A nanobody against a LysR family regulator from Trinickia terrae

The surface covered by this nanobody is largely helical, a patch of small alanine and threonine side chains bordered by charged residues and the protein's N-terminal loop. It belongs to a LysR family transcriptional regulator from Trinickia terrae, and the sequence used may represent just one domain. Every structure and outcome here was computed, with no affinity measurement behind it.

Target sequence: MTSTGCTPTVQLKIKLGPHALIGPGKIALLEAIQATGSISAASRATTMSYRKTRDLLEALNATFNAPVVMATKGGSKYGGTTLTPLGEMLVERYRDIEAASNRAAESALSDLLSSFISQASSD

Starting nanobody: QVQLVESGGGLVQSGDSLRLSCTASGRTSGITYMGWYRQAPGKRRELVADIIGDSDPAYADSVKGRFTISRDNTKDTVYLQMNSLKPEDTAVYYCNAFDSGRDRLYWGKGTQVTVSS

Predicted structure:
Amino acid sequence: MTSTGCTPTVQLKIKLGPHALIGPGKIALLEAIQATGSISAASRATTMSYRKTRDLLEALNATFNAPVVMATKGGSKYGGTTLTPLGEMLVERYRDIEAASNRAAESALSDLLSSFISQASSD
Amino acid sequence: QVQLVESGGGLVQSGDSLRLSCTASGRTSGITYMGWYRQAPGKRRELVADIIGDSDPAYADSVKGRFTISRDNTKDTVYLQMNSLKPEDTAVYYCNAFDSGRDRLYWGKGTQVTVSS
């Protein structure tokens, strides 16, 4: 049985400056916080340690010198965490850029996949 | 690259049981986490239960003792057994999965569960 996940894609690291790198791990963490409503549930969802989760959030805050998450009140029995407007914008723009990049790269990715398959079968 | 399909939703009466399933297809070898979330009209999506691998479940307080999550390692399928259903359990139930190889969460389209009195 062969895997059905054969569509090649690009995975992006966006560099805004020498110390401003935004990659898929940081974005996935923000998405998980948005979905779960807490940092600890997001840590579980992304299978990252709580320490790594905190380190990634601190790195994002430092990159923009502004918080990417904020505490929630009112609507939640236990309190929680959600994204700031900056955090929301980062997720949205990252996924927009990712989608556009994958669309632009379709032909080249297909060529690379064909080369890969050809080499894998040359025993 | 991963597609998630939920099934098992429906209309039931208070006190009834229902079993949801969610099957992942596509590039599933990197999936390390699967979970169930729910969203009632006008409310935020909330975690119901999740599982890391096939042996590390966790539950929201509101469902502990009534719901059980389990995962079939061989079929990339997660189940939610929902017992003693209440009207407040009425929601669209969504499955998600995390692919650690791609650092990507995937979501299903959801299945409606309606619990009438």

Numbering runs sequentially along each chain, without an antibody scheme. Mutations were always in the binder, and each candidate was built on and compared with the best design so far.

The first candidate was p.Tyr33Gln + p.Arg102His. Tyr33 in CDR1 had rested on target Arg44 and Ala45, while Arg102 in CDR3 hydrogen-bonded to target Thr9 and Gln11. The pair ranked far worse, and the complex could not be modelled reliably. Both side chains became shorter and may have fallen short of their partners, but their effects could not be separated.

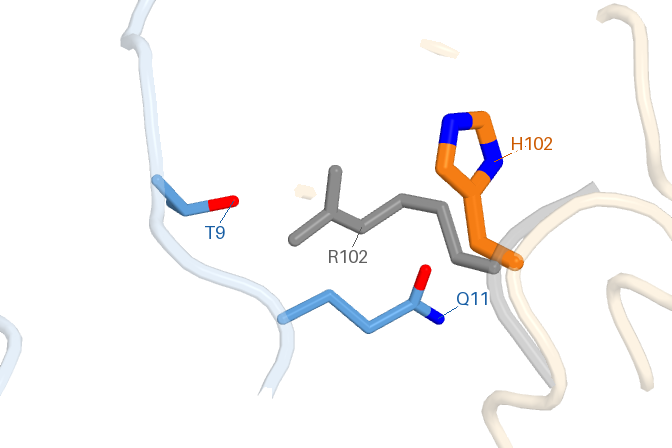
The p.Arg102His mutation laid onto the earlier pose near Thr9 and Gln11, with the old side chain gray, the new one orange and target residues blue. In every panel, a dashed line is a polar contact in that particular model; the text follows the consensus of the predictions, so the two can differ.

Next came p.Gly26Arg + p.Asp103Asn + p.Leu105Gly. Gly26 in CDR1 had grazed target Thr4 and Gly5; in CDR3, Asp103 lay against target Pro24 and Gly25, and Leu105 against Ala32. A large predicted loss followed, with no dependable binding orientation. Removing the leucine's hydrophobic side chain was one plausible cause among the three.

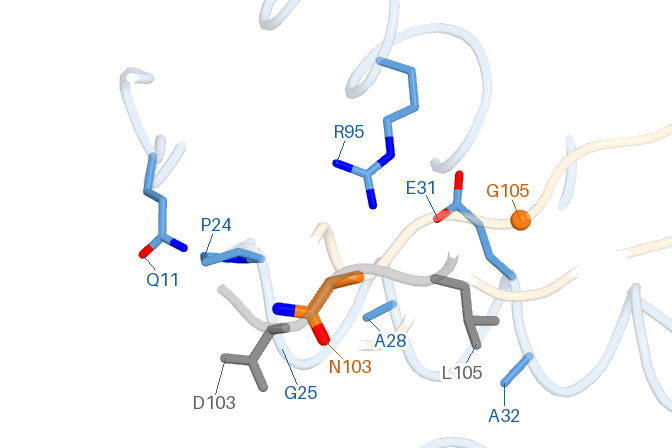
The p.Asp103Asn and p.Leu105Gly mutations with target Pro24, Gly25, Ala28, Glu31 and Ala32.

The single mutation p.Leu105Phe replaced the same leucine over target Ala32. The modelled interaction got much stronger, and this became the best design so far. The ring reached target Glu31 and Ala45 as well as Ala32. Nearby, binder Phe98 traded target Ala45 for Ala28, and binder Asp103 gained a backbone hydrogen bond with target Arg95. Alanines leave shallow hollows on a helical surface, and a broad ring probably covered these more fully than leucine could.

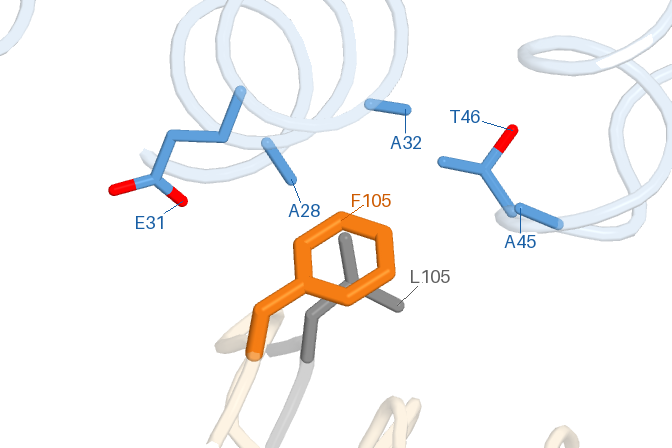
The p.Leu105Phe mutation among target Ala28, Glu31, Ala32, Ala45 and Thr46.

In p.Ile52Tyr + p.Phe105Val, that ring was exchanged along with CDR2's Ile52, which had leaned on target Arg44. This candidate ranked far worse and gave no trustworthy pose. Valine was probably too short to span the alanine patch, though tyrosine may also have crowded the target arginine.

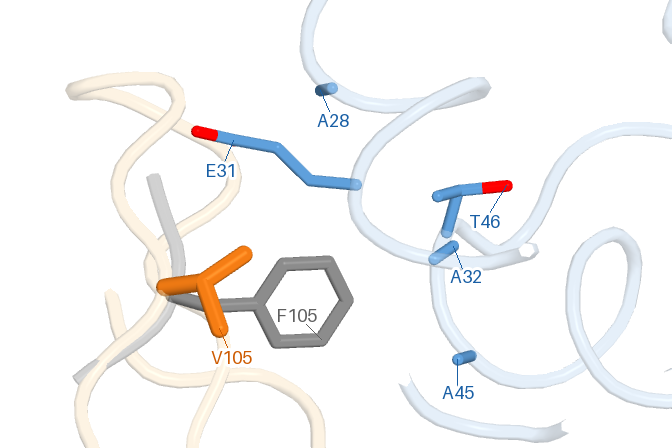
The p.Phe105Val mutation laid onto the earlier pose by target Ala28, Glu31, Ala32, Ala45 and Thr46.

The candidate p.Asp50Met + p.Asp103Ala altered two acidic residues. Asp50 in CDR2 had formed a salt bridge with target Arg44, and Asp103 had contacted target Pro24 and Arg95. It was predicted to be strongly deleterious. The nanobody shifted, bringing Met50 against target Thr36, and binder Asp56 lost its backbone hydrogen bond to target Arg44. Ala103 kept the bond to Arg95 but left Pro24. Losing the salt bridge may have unmoored CDR2, although that mutation was not tested alone.

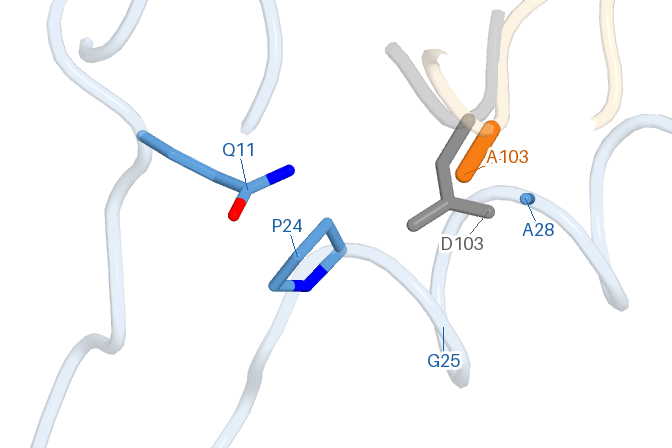
The p.Asp103Ala mutation near target Gln11, Pro24, Gly25 and Ala28.

With p.Arg27Phe + p.Arg102Tyr + p.Asp103Lys, Asp103 changed again, together with CDR1's Arg27, which had contacted target Gly5 and Cys6, and Arg102, by now only brushing target Gln11. The combination was predicted to be neutral and was not kept. Phe27 retained contact with Cys6 but lost the arginine's hydrogen bond to Gly5. Tyr102 lay on target Thr9 and made a backbone hydrogen bond with Gln11, while Lys103 kept Pro24 without the bond to Arg95. These exchanges may have cancelled out.

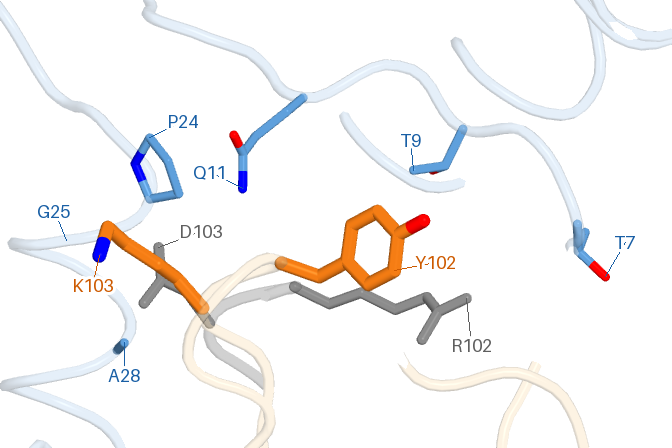
The p.Asp103Lys and p.Arg102Tyr mutations with target Thr7, Thr9, Gln11 and Pro24.

A related set, p.Arg27Phe + p.Gly101Phe + p.Asp103Lys, repeated two of those mutations and replaced CDR3's Gly101, which had scarcely reached target Gln11. This gave a predicted gain and was carried forward. Phe27 had no stable partner, but Phe101 made a backbone hydrogen bond with Gln11, and Lys103 held both target Pro24 and Arg95. Binder Arg102 now bonded to the target's Thr7 backbone, and binder Phe105 extended to target Thr46. Replacing a flexible glycine may have steadied CDR3, though the gain belonged to the set as a whole.

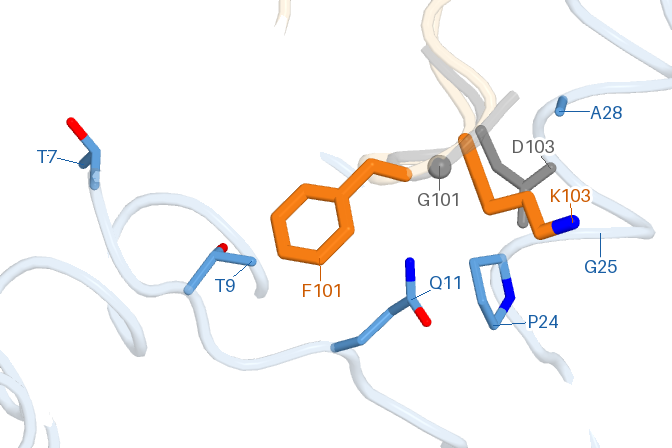
The p.Asp103Lys and p.Gly101Phe mutations with target Thr7, Thr9, Gln11 and Pro24.

The mutations p.Ile52Leu + p.Arg104Gly involved the isoleucine on target Arg44 and a CDR3 arginine that formed a salt bridge with target Glu98, close to the like-charged Arg95. The modelled interaction got weaker. Leu52 still lay on Arg44, whereas Gly104 only skimmed target Glu31 and Arg95. Binder Arg102 took over the bridge to Glu98 but gave up target Thr7, suggesting that the loop made up for the missing charge at a cost.

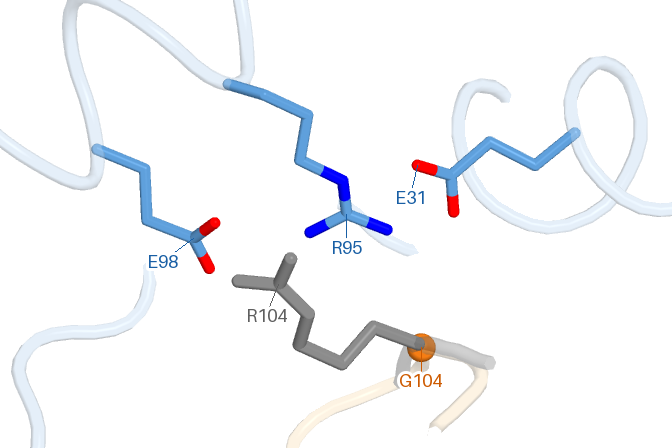
The p.Arg104Gly mutation near target Glu31, Arg95 and Glu98.

Tested alone, p.Asp56Phe replaced a CDR2 aspartate that held target Arg44 through both a salt bridge and a backbone hydrogen bond. It was predicted to impair binding. The hydrogen bond survived and the salt bridge disappeared, so the negative charge itself appeared to matter.

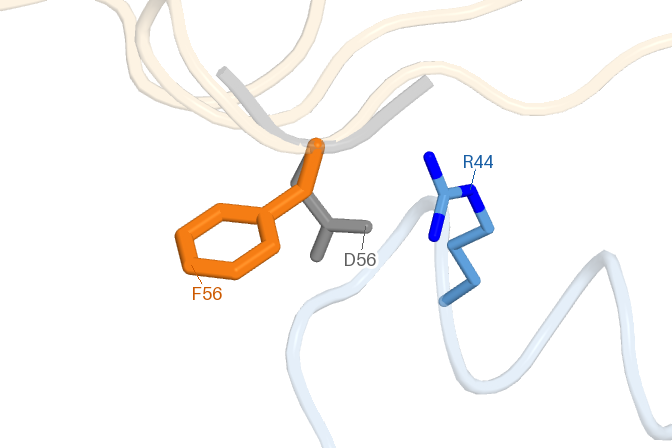
The p.Asp56Phe mutation beside target Arg44.

In p.Ile52Thr + p.Asp56Glu + p.Arg104Pro, two binder residues on target Arg44 changed together with the partner of target Glu98. The predicted loss was large, and no convincing complex emerged. Glutamate preserved the charge at position 56, but proline removed it at 104 and could have distorted CDR3. Threonine also offered less hydrophobic surface, so the cause remained open.

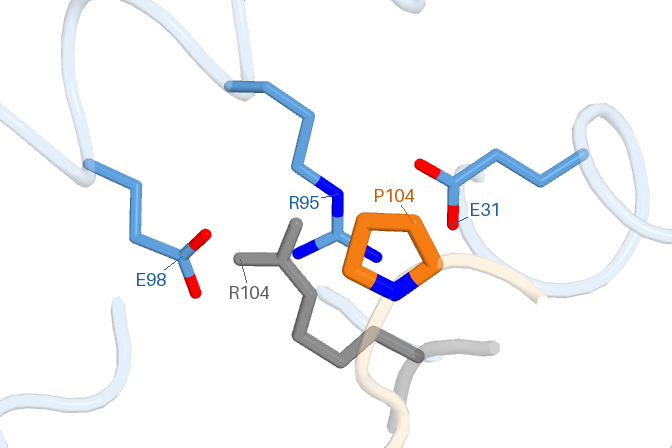
The p.Arg104Pro mutation near target Glu31, Arg95 and Glu98.

The reversion p.Phe105Leu exchanged a ring that by then touched target Glu31, Ala32, Ala45 and Thr46. It ranked worse. Leucine kept the alanines but reached neither Glu31 nor Thr46, and binder Arg102 lost its bond to target Thr7. This supported the idea that the patch needed a broad side chain as well as a hydrophobic one.

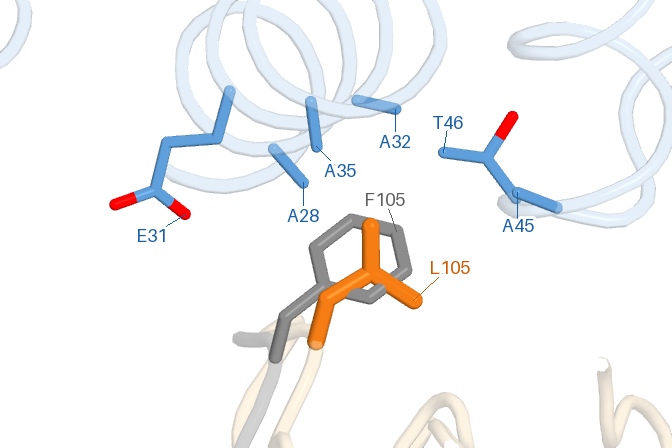
The p.Phe105Leu mutation among target Ala28, Glu31, Ala32, Ala35, Ala45 and Thr46.

Another candidate combined p.Ala58Tyr + p.Lys103Val + p.Arg104Asp. Ala58 in CDR2 had been at the fringe of target Arg44, Lys103 had contacted target Pro24 and Arg95, and Arg104 had paired with target Glu98. Predicted binding was severely impaired, leaving the pose uncertain. An aspartate facing Glu98 would turn attraction into repulsion, although the other mutations could have contributed.

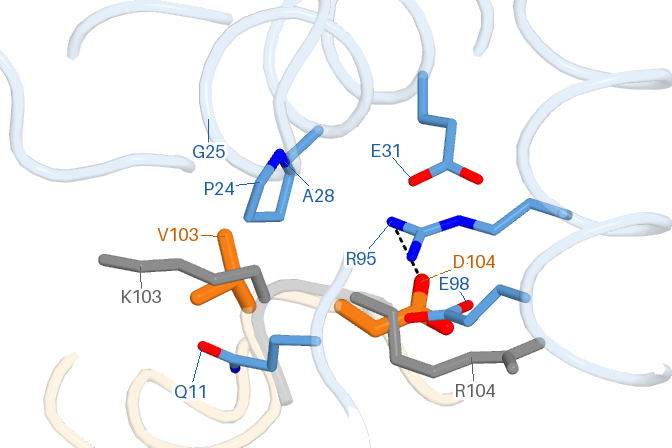
The p.Lys103Val and p.Arg104Asp mutations with target Pro24, Glu31, Arg95 and Glu98.

For p.Tyr33Asn + p.Arg102Tyr, the outgoing tyrosine had lain on target Arg44 and Ala45, and the arginine had bonded to the target's Thr7 backbone. The pair was predicted to be beneficial and became the best design so far. Asn33 hydrogen-bonded to the Arg44 backbone while still touching Ala45. Tyr102 kept the Thr7 bond, covered target Thr9 and added a backbone hydrogen bond with Gln11. Binder Thr32 and Ile52 also gained contacts with target Thr47. Either mutation could have helped, with geometry probably counting for more than polarity, since glutamine and histidine at these positions had fared so poorly together.

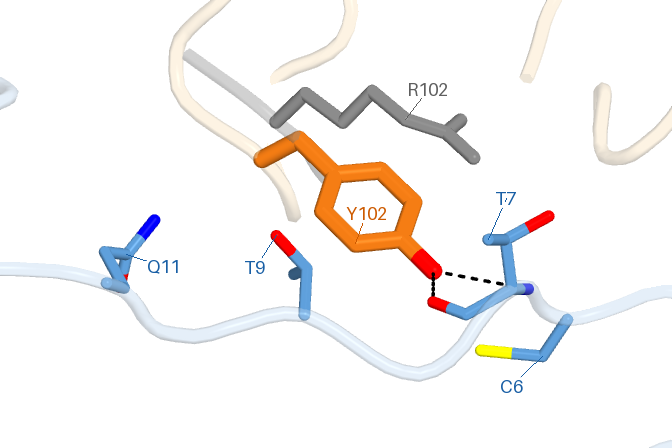
The p.Arg102Tyr mutation along target Cys6, Thr7, Thr9 and Gln11.

The set p.Ala58Thr + p.Phe101Tyr + p.Phe105Ile changed residues that now touched target Arg44, Gln11 and the alanine patch, respectively. The modelled interaction became much weaker. Thr58 added a hydrogen bond to Arg44, but Tyr101 nearly lost contact with Gln11, and Ile105 retained only target Ala32. The shrunken footprint at 105 was the likeliest cause, in keeping with the leucine result.

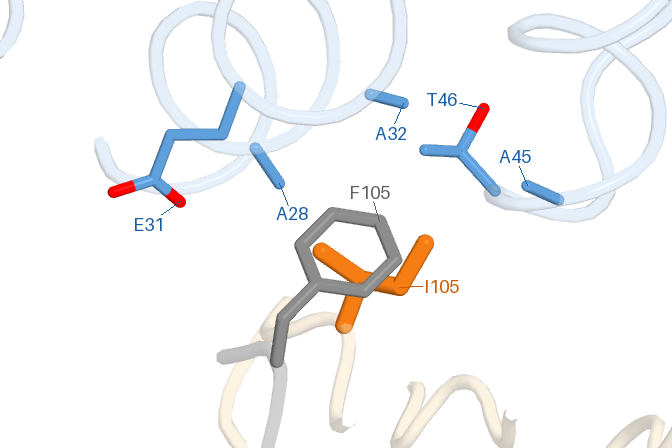
The p.Phe105Ile mutation among target Ala28, Glu31, Ala32, Ala45 and Thr46.

All three sites in p.Asn33Trp + p.Asp50Lys + p.Ile52Tyr had engaged target Arg44, through a hydrogen bond, a salt bridge and packing. The candidate ranked far worse and could not be placed on the target with confidence. Lysine would set a positive charge against the arginine, and two bulky rings may have added crowding.

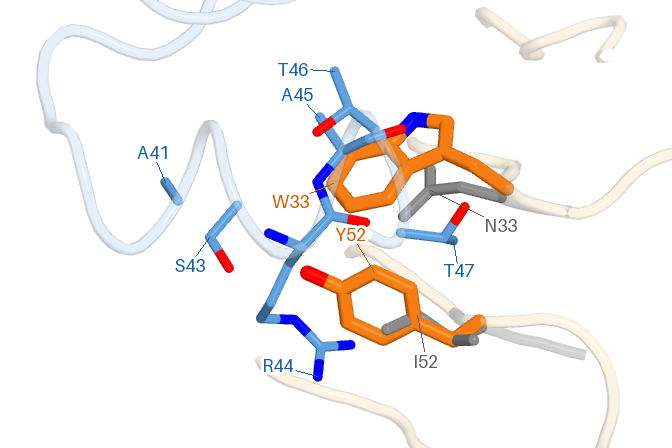
The p.Asn33Trp and p.Ile52Tyr mutations laid onto the earlier pose near target Arg44, Ala45 and Thr47.

The mutation p.Phe98Tyr added a hydroxyl to a CDR3 ring lying on target Ala28, Ala45 and Thr46. Predicted binding was essentially unchanged, and phenylalanine stayed. Tyrosine made the same contacts, suggesting that the ring did the work and the hydroxyl was merely tolerated.

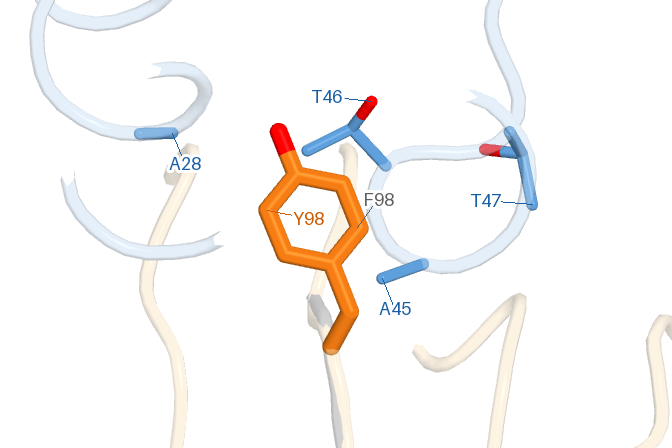
The p.Phe98Tyr mutation with target Ala28, Ala45, Thr46 and Thr47.

The best design overall carried p.Arg27Phe + p.Tyr33Asn + p.Gly101Phe + p.Arg102Tyr + p.Asp103Lys + p.Leu105Phe. It ranked far better than the start, with a confidently predicted interface.

Final nanobody: QVQLVESGGGLVQSGDSLRLSCTASGFTSGITNMGWYRQAPGKRRELVADIIGDSDPAYADSVKGRFTISRDNTKDTVYLQMNSLKPEDTAVYYCNAFDSFYKRFYWGKGTQVTVSS

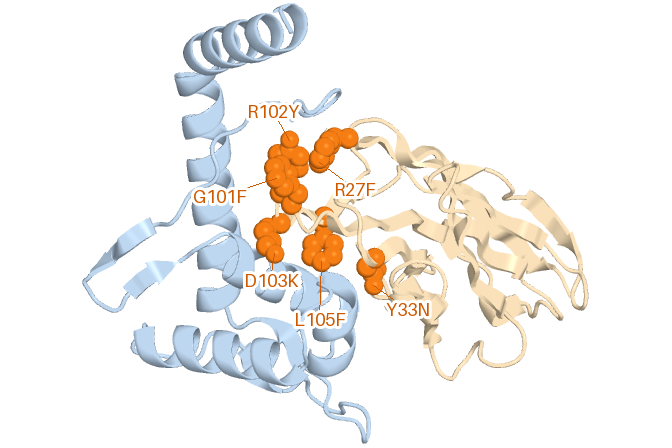
The final complex, with the target pale blue, the binder pale orange and side chains differing from the start as orange spheres.

For this target, the predictions favor broad aromatic rings over the patch formed by its Ala28, Glu31, Ala32, Ala45 and Thr46: phenylalanine at binder position 105, and phenylalanine or tyrosine at 98. Around target Arg44, they favor aspartates at binder positions 50 and 56, with compact neighbors such as Asn33 and Ile52. They also favor binder Arg104 opposite target Glu98, and a CDR3 that hydrogen-bonds along the target's N-terminal loop, as it did with Phe101 and Tyr102. The evidence is clearest at positions 105, 56 and 98, which were mutated alone; the other preferences rest on combinations. The predictions argue against a smaller side chain at 105, bulky rings at 52, and removing or reversing the charges that face target Arg44 and Glu98.